Nanobody mutations against Achromobacter helix-turn-helix domain protein 2

The target was helix-turn-helix domain protein 2 from Achromobacter.

Target sequence, possibly one domain of the protein: MPPETKKRLELFAGRLRAARKGRGWTQARLATVASLGISTVRAIEHGEPSTSIGSYLAVLWALDLDSGIDQLVPADLAAASIGSTPIDTNF

Starting nanobody, numbered sequentially along the chain: QVQLVESGGGLVQAGGSLRLSCAASGSISSFPSIGWYRQAPGKQRELVAAIMRSGKTAYADSVKGRFTLSRDNAKNTVYLQMNSLKPEDTAVYYCNVDDKNGYWGQGTQVTVSS

Backbone model:
Amino acid sequence: MPPETKKRLELFAGRLRAARKGRGWTQARLATVASLGISTVRAIEHGEPSTSIGSYLAVLWALDLDSGIDQLVPADLAAASIGSTPIDTNF
Amino acid sequence: QVQLVESGGGLVQAGGSLRLSCAASGSISSFPSIGWYRQAPGKQRELVAAIMRSGKTAYADSVKGRFTLSRDNAKNTVYLQMNSLKPEDTAVYYCNVDDKNGYWGQGTQVTVSS
């Protein structure tokens, strides 16, 4: 794994832990809200690289911090692949 | 300043239903997440359901499919609809703002007879 990726993951995990602590939540409570096992929450807060991105997103969802994922891949890149198709708002 | 008052508890037969109310003074839907907690005698208080500031809901596995949260912004009230009640659901139920050292009220007793 690239060393910069490991460093970024560790910093990200630390911010997730801080967000949980700022709410006064235990790891067990975060696990309940995220529908994860407590061992998975602990792994996420230690930045374990083998933990799935789905589990990280579930923690973000539980903390009301998941909307930022929409900005992770710039919309310009995604929009360019669908720019010939108008957005249909009449589903 | 938000004050929370629980109500709606009572005695019910197994398989029955109750609706708990968490009434707040002020705007409950605009700011804090609200959690429903329960504590049976000799056990730790546990989160059973939460409604977040975003409107997202989450449930403990033991109550999924049986308990449903809803919010009435006009009445500043969060409801916990409890269906298919079991004796294991017997506890004092509390609502609180996201457990961050909030003040716990007296709670509302739910007793489910077999």

All structures and outcomes here were predicted by computation and were not checked by experiment.

1. The first variant changed Ser54 to Lys and Tyr59 to Thr in the binder's CDR2. Ser54 had hydrogen-bonded to target Asp64, while Tyr59 had only grazed target Thr32. When introduced into the starting design, the first baseline, the pair was predicted to impair binding and was dropped. No reliable complex emerged. Lysine could in principle pair with aspartate, but may have been too long to replace serine's close hydrogen bond.

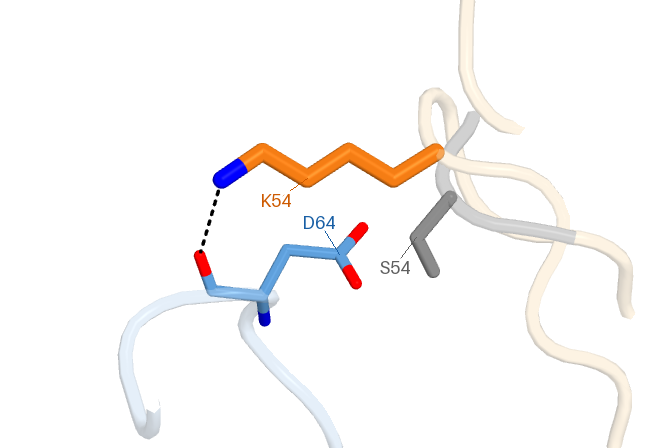
Ser54 to Lys near target Asp64, with the old side chain gray, the new one orange and the target blue. Each close-up shows one of several predicted models, with close polar atoms joined by dashes; the text goes by what most predictions agree on, which may be fewer bonds.

2. Binder Asp99, in CDR3, was mutated to Arg. It had lightly touched target Arg23 and Arg29. In the model, this left the binder worse at binding, and the baseline stood. The variant's position on the target was uncertain, but a positive charge beside two arginines was a plausible source of repulsion.

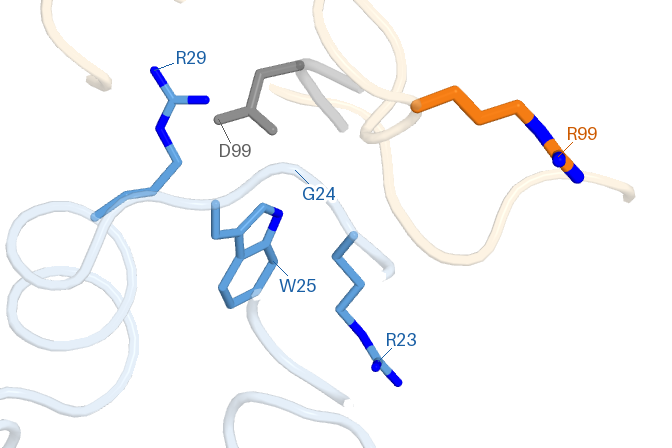
Asp99 to Arg, overlaid on the baseline pose, near target Arg23, Gly24, Trp25 and Arg29.

3. This variant combined Tyr59 to Asn, Asp98 to Leu and Asp99 to Leu. Binder Asp98 had packed against and hydrogen-bonded to target Trp25; Tyr59 had skimmed target Thr32, and Asp99 target Arg23 and Arg29. The prediction was a probable impairment, so none was kept. No dependable pose resulted. Two leucines may have suited this largely polar patch poorly, though their effect was not isolated.

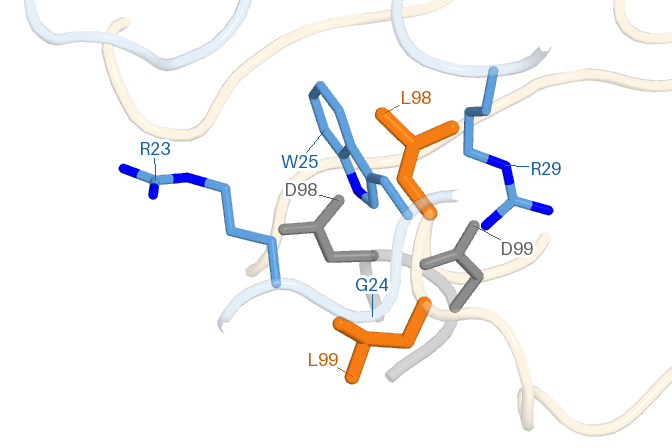
Asp98 to Leu and Asp99 to Leu near target Arg23, Gly24, Trp25 and Arg29.

4. Binder Ser54, the hydrogen-bond partner of target Asp64, was mutated to Phe. With this mutation, predicted binding appeared diminished, and serine stayed. The model could not place the binder with confidence. Phenylalanine offered no hydroxyl and probably put a bulky nonpolar ring against the carboxylate.

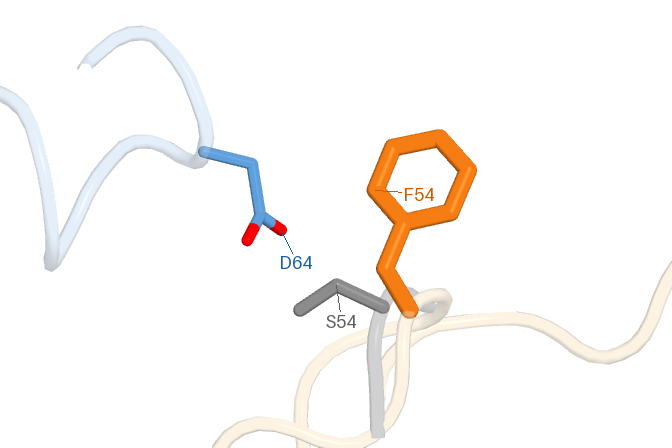
Ser54 to Phe beside target Asp64.

5. Binder Met52, in CDR2, was mutated to Glu. It had lain against target Val33, Trp61, Ala62 and Asp64. The predicted outcome was a loss of affinity, and the baseline held. The new contacts could not be established, but glutamate likely fitted badly on a mostly hydrophobic surface with an acidic edge.

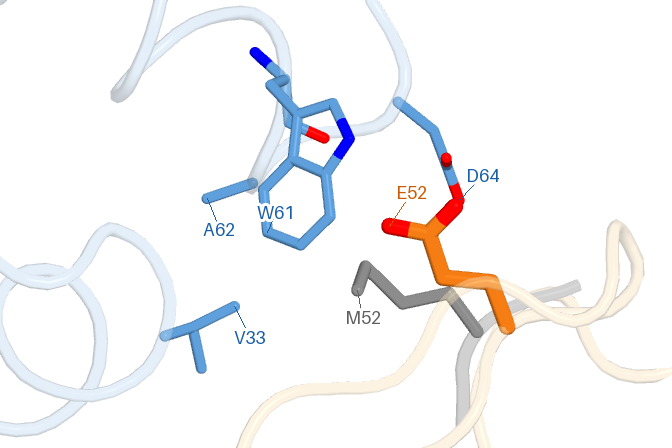
Met52 to Glu, overlaid on the baseline pose, with target Val33, Trp61, Ala62 and Asp64.

6. Binder Ala58, a CDR2 residue resting on target Val33 and Trp61, was mutated to Met. Introducing this mutation impaired modelled binding, so alanine was retained. No convincing complex formed. Both side chains were hydrophobic, which suggested that the site had room for a methyl group but not a long chain.

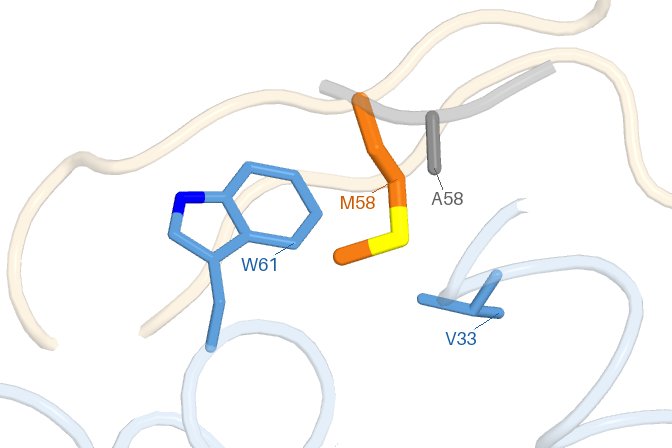
Ala58 to Met beside target Val33 and Trp61.

7. The binder received Thr57 to Ile, Asp98 to His and Lys100 to Pro. Asp98 had hydrogen-bonded to target Trp25, whereas Thr57 had only brushed target Trp61, and Lys100 target Arg23 and Gly24. In the model, the trio appeared to bind worse and was discarded. The pose was unresolved. Losing the Trp25 bond or constraining CDR3 with proline could each have contributed.

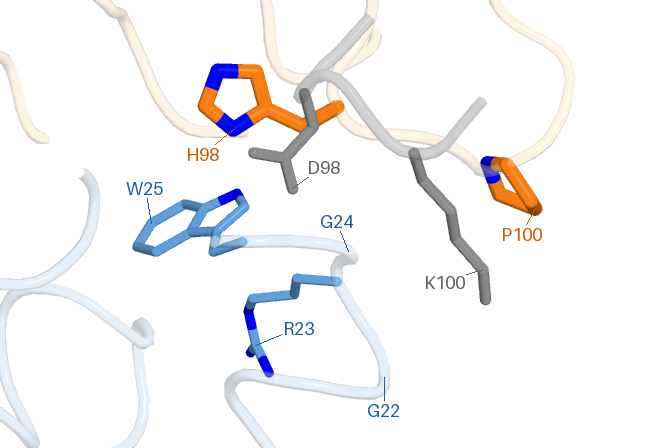
Asp98 to His and Lys100 to Pro, overlaid on the baseline pose, along target Gly22 through Trp25.

8. This variant combined Arg53 to Lys and Lys56 to Arg in CDR2 with Asp98 to Glu in CDR3. Arg53 had grazed target Asp64, and Asp98 had bonded to target Trp25. Lys56 had packed against target Trp61, hydrogen-bonded to its backbone and formed salt bridges with target Asp64 and Asp66. The prediction was a large improvement, and all three entered the baseline. Lys53 and Arg56 kept their predecessors' contacts, while Glu98 lay against target Gly24. Binder Pro32 now met target Arg23, binder Ser33 hydrogen-bonded to target Arg29, and binder Asp99 made a backbone-to-backbone bond with Gly24. Framework Tyr37 and Lys64 lost their respective contacts with target Arg29 and Ser35. The gain may have reflected closer seating of CDR1 and CDR3, but this variant alone could not apportion the credit.

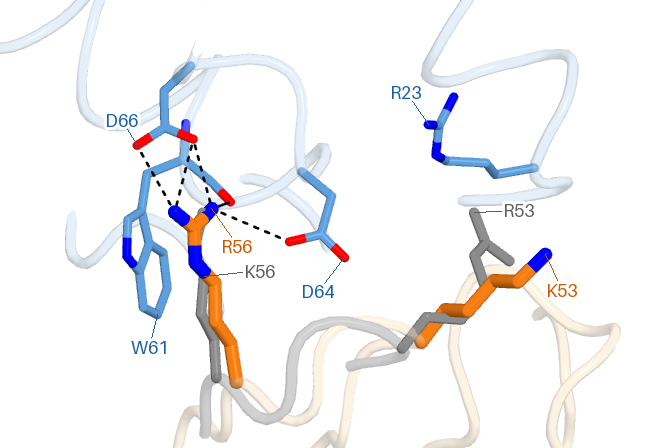
Lys56 to Arg and Arg53 to Lys with target Arg23, Trp61, Asp64 and Asp66.

9. Binder Arg56, which engaged target Trp61, Asp64 and Asp66, was returned to Lys. With lysine present, predicted binding appeared greatly diminished, so arginine stayed. The model no longer settled on a pose. This single reversal showed that the baseline depended on Arg56, perhaps because its broad, flat guanidinium group spanned both carboxylates and lay against the tryptophan better than an amine could.

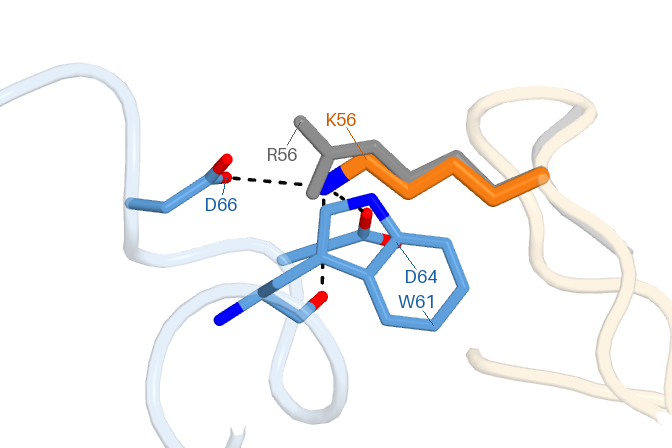
Arg56 to Lys with target Trp61, Asp64 and Asp66.

10. Pro32 to Glu and Ser33 to Val, in the binder's CDR1, came with Thr57 to Ile. Pro32 had rested on target Arg23, Ser33 had touched target Trp25 and bonded to target Arg29, and Thr57 had skimmed target Trp61. In the model, these mutations left the binder far worse at binding, and none was kept. No trustworthy pose remained. Removing proline may have loosened CDR1, and branched valine may have crowded Trp25.

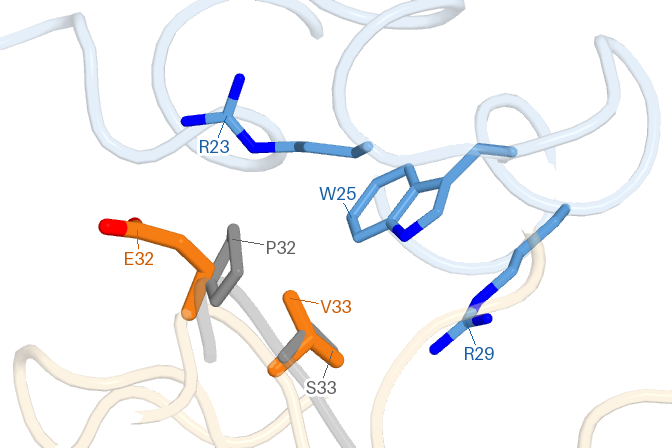
Ser33 to Val and Pro32 to Glu near target Arg23, Trp25 and Arg29.

11. The binder received Ser33 to Leu, Ala50 to Thr and Asp99 to Asn. Ser33 had contacted target Trp25 and Arg29, and Ala50 had grazed target Arg29 and Val33. Asp99 had hydrogen-bonded to target Gly24 and Thr26 and packed against Thr26 and Arg29. The computed verdict was a severe impairment, leaving the baseline unchanged. The new contacts were indeterminate. Lost negative charge near Arg29 was one possible cause, and added bulk at positions 33 and 50 another.

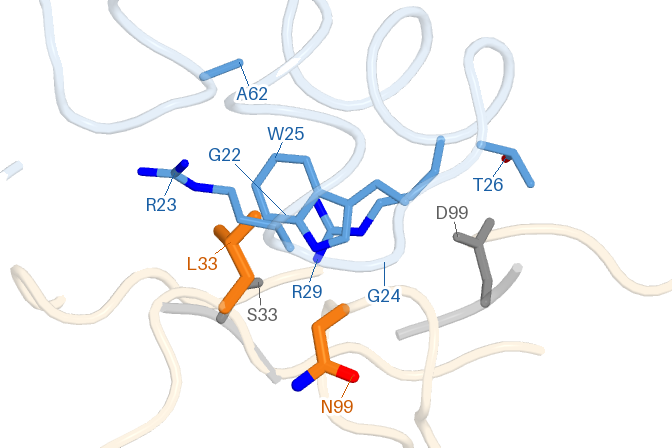
Asp99 to Asn and Ser33 to Leu, overlaid on the baseline pose, with target residues including Gly24, Trp25, Thr26 and Arg29.

12. Ala50 to Val, Met52 to His and Arg56 to Ile all fell in the binder's CDR2. Ala50 had sat at the edge of target Arg29 and Val33, Met52 had covered target Val33, Trp61 and Asp64, and Arg56 had held target Trp61, Asp64 and Asp66. Introduced together, they sharply impaired predicted binding and were dropped. No reliable complex emerged. Isoleucine could not form arginine's salt bridges, a likely cost given variant 9, though the other mutations may have added to it.

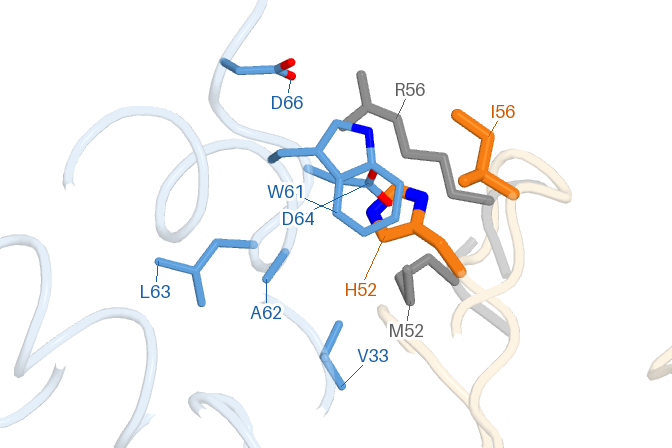
Met52 to His and Arg56 to Ile, overlaid on the baseline pose, with target residues including Val33, Trp61, Asp64 and Asp66.

13. Binder Glu98, which lay against target Gly24, was mutated to Gln. In the model, this left the binder better at binding, and it joined the baseline. Gln98 made the same contact, so the contacts did not explain the gain. A neutral amide may have been cheaper to shield from water than a carboxylate.

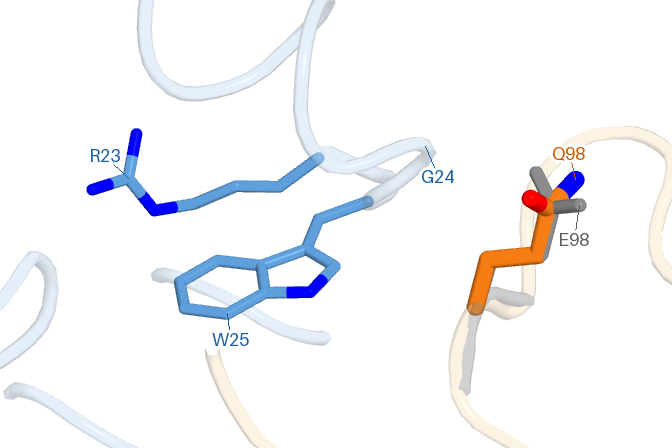
Glu98 to Gln near target Arg23, Gly24 and Trp25.

14. Binder Ser54 was mutated to Leu. Both its backbone and its side chain had hydrogen-bonded to target Asp64. In the presence of leucine, modelled binding appeared much weaker, and serine was retained. The binder could not be placed reliably. Together with the lysine and phenylalanine variants, this suggested that Asp64 was best met by a small hydrogen-bond donor.

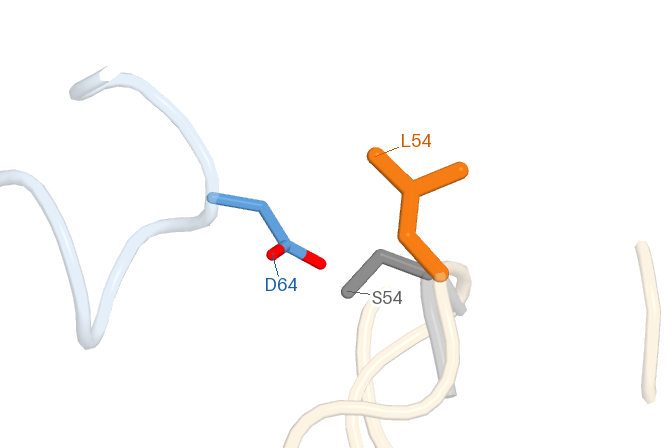
Ser54 to Leu, overlaid on the baseline pose, beside target Asp64.

15. This variant paired Ser33 to Tyr with Lys100 to His. Binder Ser33 had hydrogen-bonded to target Arg29, and the backbone of binder Lys100 to that of target Gly24. The predicted outcome was a large loss of affinity, so neither was kept. The pose was uncertain. Histidine could in principle have preserved a backbone bond, making tyrosine's bulk a plausible but unproven cause.

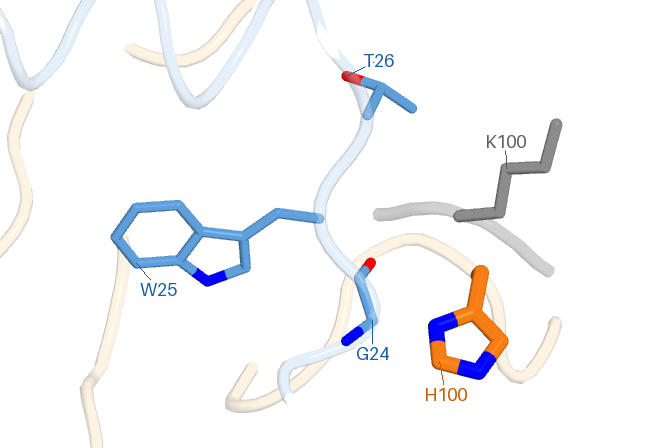
Lys100 to His near target Gly24, Trp25 and Thr26.

16. The same binder positions took Ser33 to Asn and Lys100 to Ser, replacing the partners of target Arg29 and Gly24, respectively. When introduced, the pair improved predicted binding and became part of the baseline. Asn33 packed against target Trp25, while Ser100 kept the backbone bond and added a side-chain hydrogen bond to the Gly24 backbone. Binder Met52 regained contact with target Ala62, and the backbone of binder Val97 bonded to Trp25, although binder Pro32 left target Arg23. The extra hydrogen bonds to this target loop probably helped, but neither mutation was tested alone.

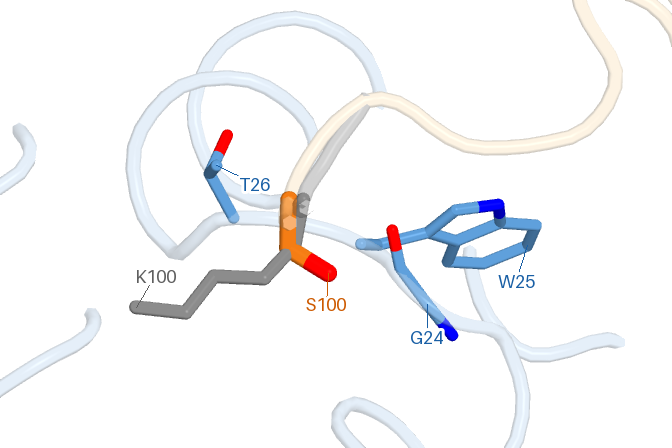
Lys100 to Ser near target Gly24, Trp25 and Thr26.

17. The binder received Asn33 to Ser, Gln98 to Glu and Ser100 to Pro. Asn33 had rested on target Trp25, while Gln98 had touched target Gly24 and Ser100 had hydrogen-bonded to it. In the model, the variant appeared far worse at binding and was set aside. No dependable pose resulted. The mutations undid changes favored earlier, and proline, lacking both a hydroxyl and a backbone NH, may have disrupted the pairing with Gly24.

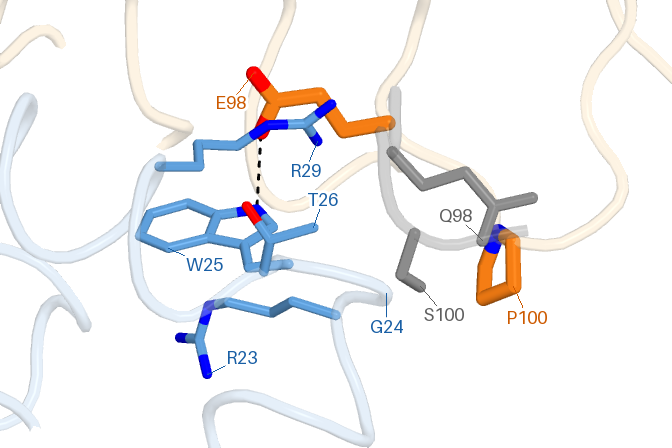
Gln98 to Glu and Ser100 to Pro with target Arg23 through Thr26 and Arg29.

18. This variant combined Asn33 to Ser, Lys53 to Ser and Ser100 to Pro. Binder Asn33 had contacted target Trp25, Lys53 had just reached target Asp64, and Ser100 had bonded to target Gly24. The prediction was a major impairment, and the baseline stood. Again the complex was unresolved. Every variant carrying Pro100 fared worse, which cast suspicion on proline, although it always came with other mutations.

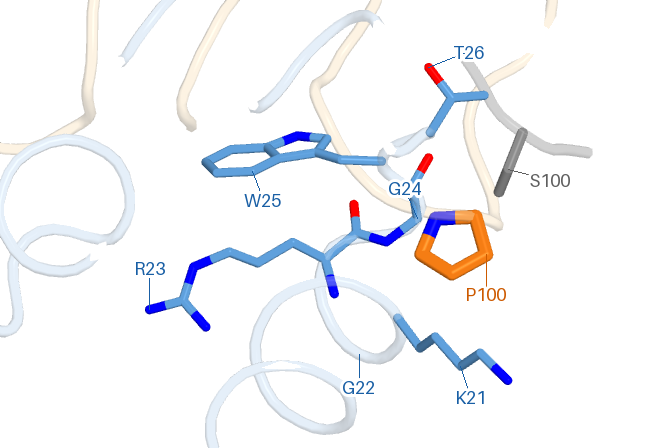
Ser100 to Pro, overlaid on the baseline pose, along target Lys21 through Thr26.

The best design was variant 16, which had a confidently modelled interface and was predicted to bind far better than the start. Its net mutations were Ser33 to Asn, Arg53 to Lys, Lys56 to Arg, Asp98 to Gln and Lys100 to Ser.

Final sequence: QVQLVESGGGLVQAGGSLRLSCAASGSISSFPNIGWYRQAPGKQRELVAAIMKSGRTAYADSVKGRFTLSRDNAKNTVYLQMNSLKPEDTAVYYCNVQDSNGYWGQGTQVTVSS

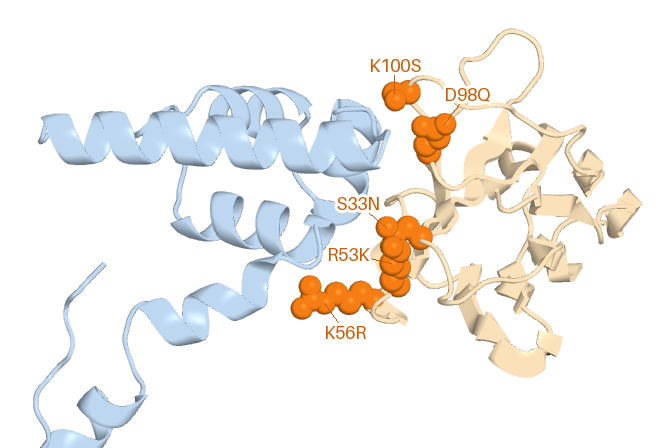
The final complex, with the target pale blue, the binder pale orange and side chains that differ from the start as orange spheres.

The predictions favored a binder that engaged two neighboring parts of the target. One was the hydrophobic patch of Val33, Trp61 and Ala62, edged by acidic Asp64 and Asp66. Here the binder's CDR2 did best with arginine at 56 to bridge the acids, a small hydroxyl-bearing serine at 54, nonpolar methionine at 52 and compact alanine at 58. Single mutations argued against lysine at 56, large hydrophobic residues at 54, an acid at 52 and a long side chain at 58.

The other was the target loop from Gly24 to Thr26, with nearby Arg29. The predictions favored neutral glutamine over glutamate at binder position 98, alongside Asp99 and Ser100, whose short polar side chains supplemented CDR3's backbone hydrogen bonds. Binder Asn33 and the Val97 backbone met target Trp25, and framework Leu47 rested on target Arg29 and Thr32. Arginine at 99 was disfavored on its own. Proline at 100 and hydrophobic or aromatic residues at 33 also looked worth avoiding, though that evidence came only from combined mutations.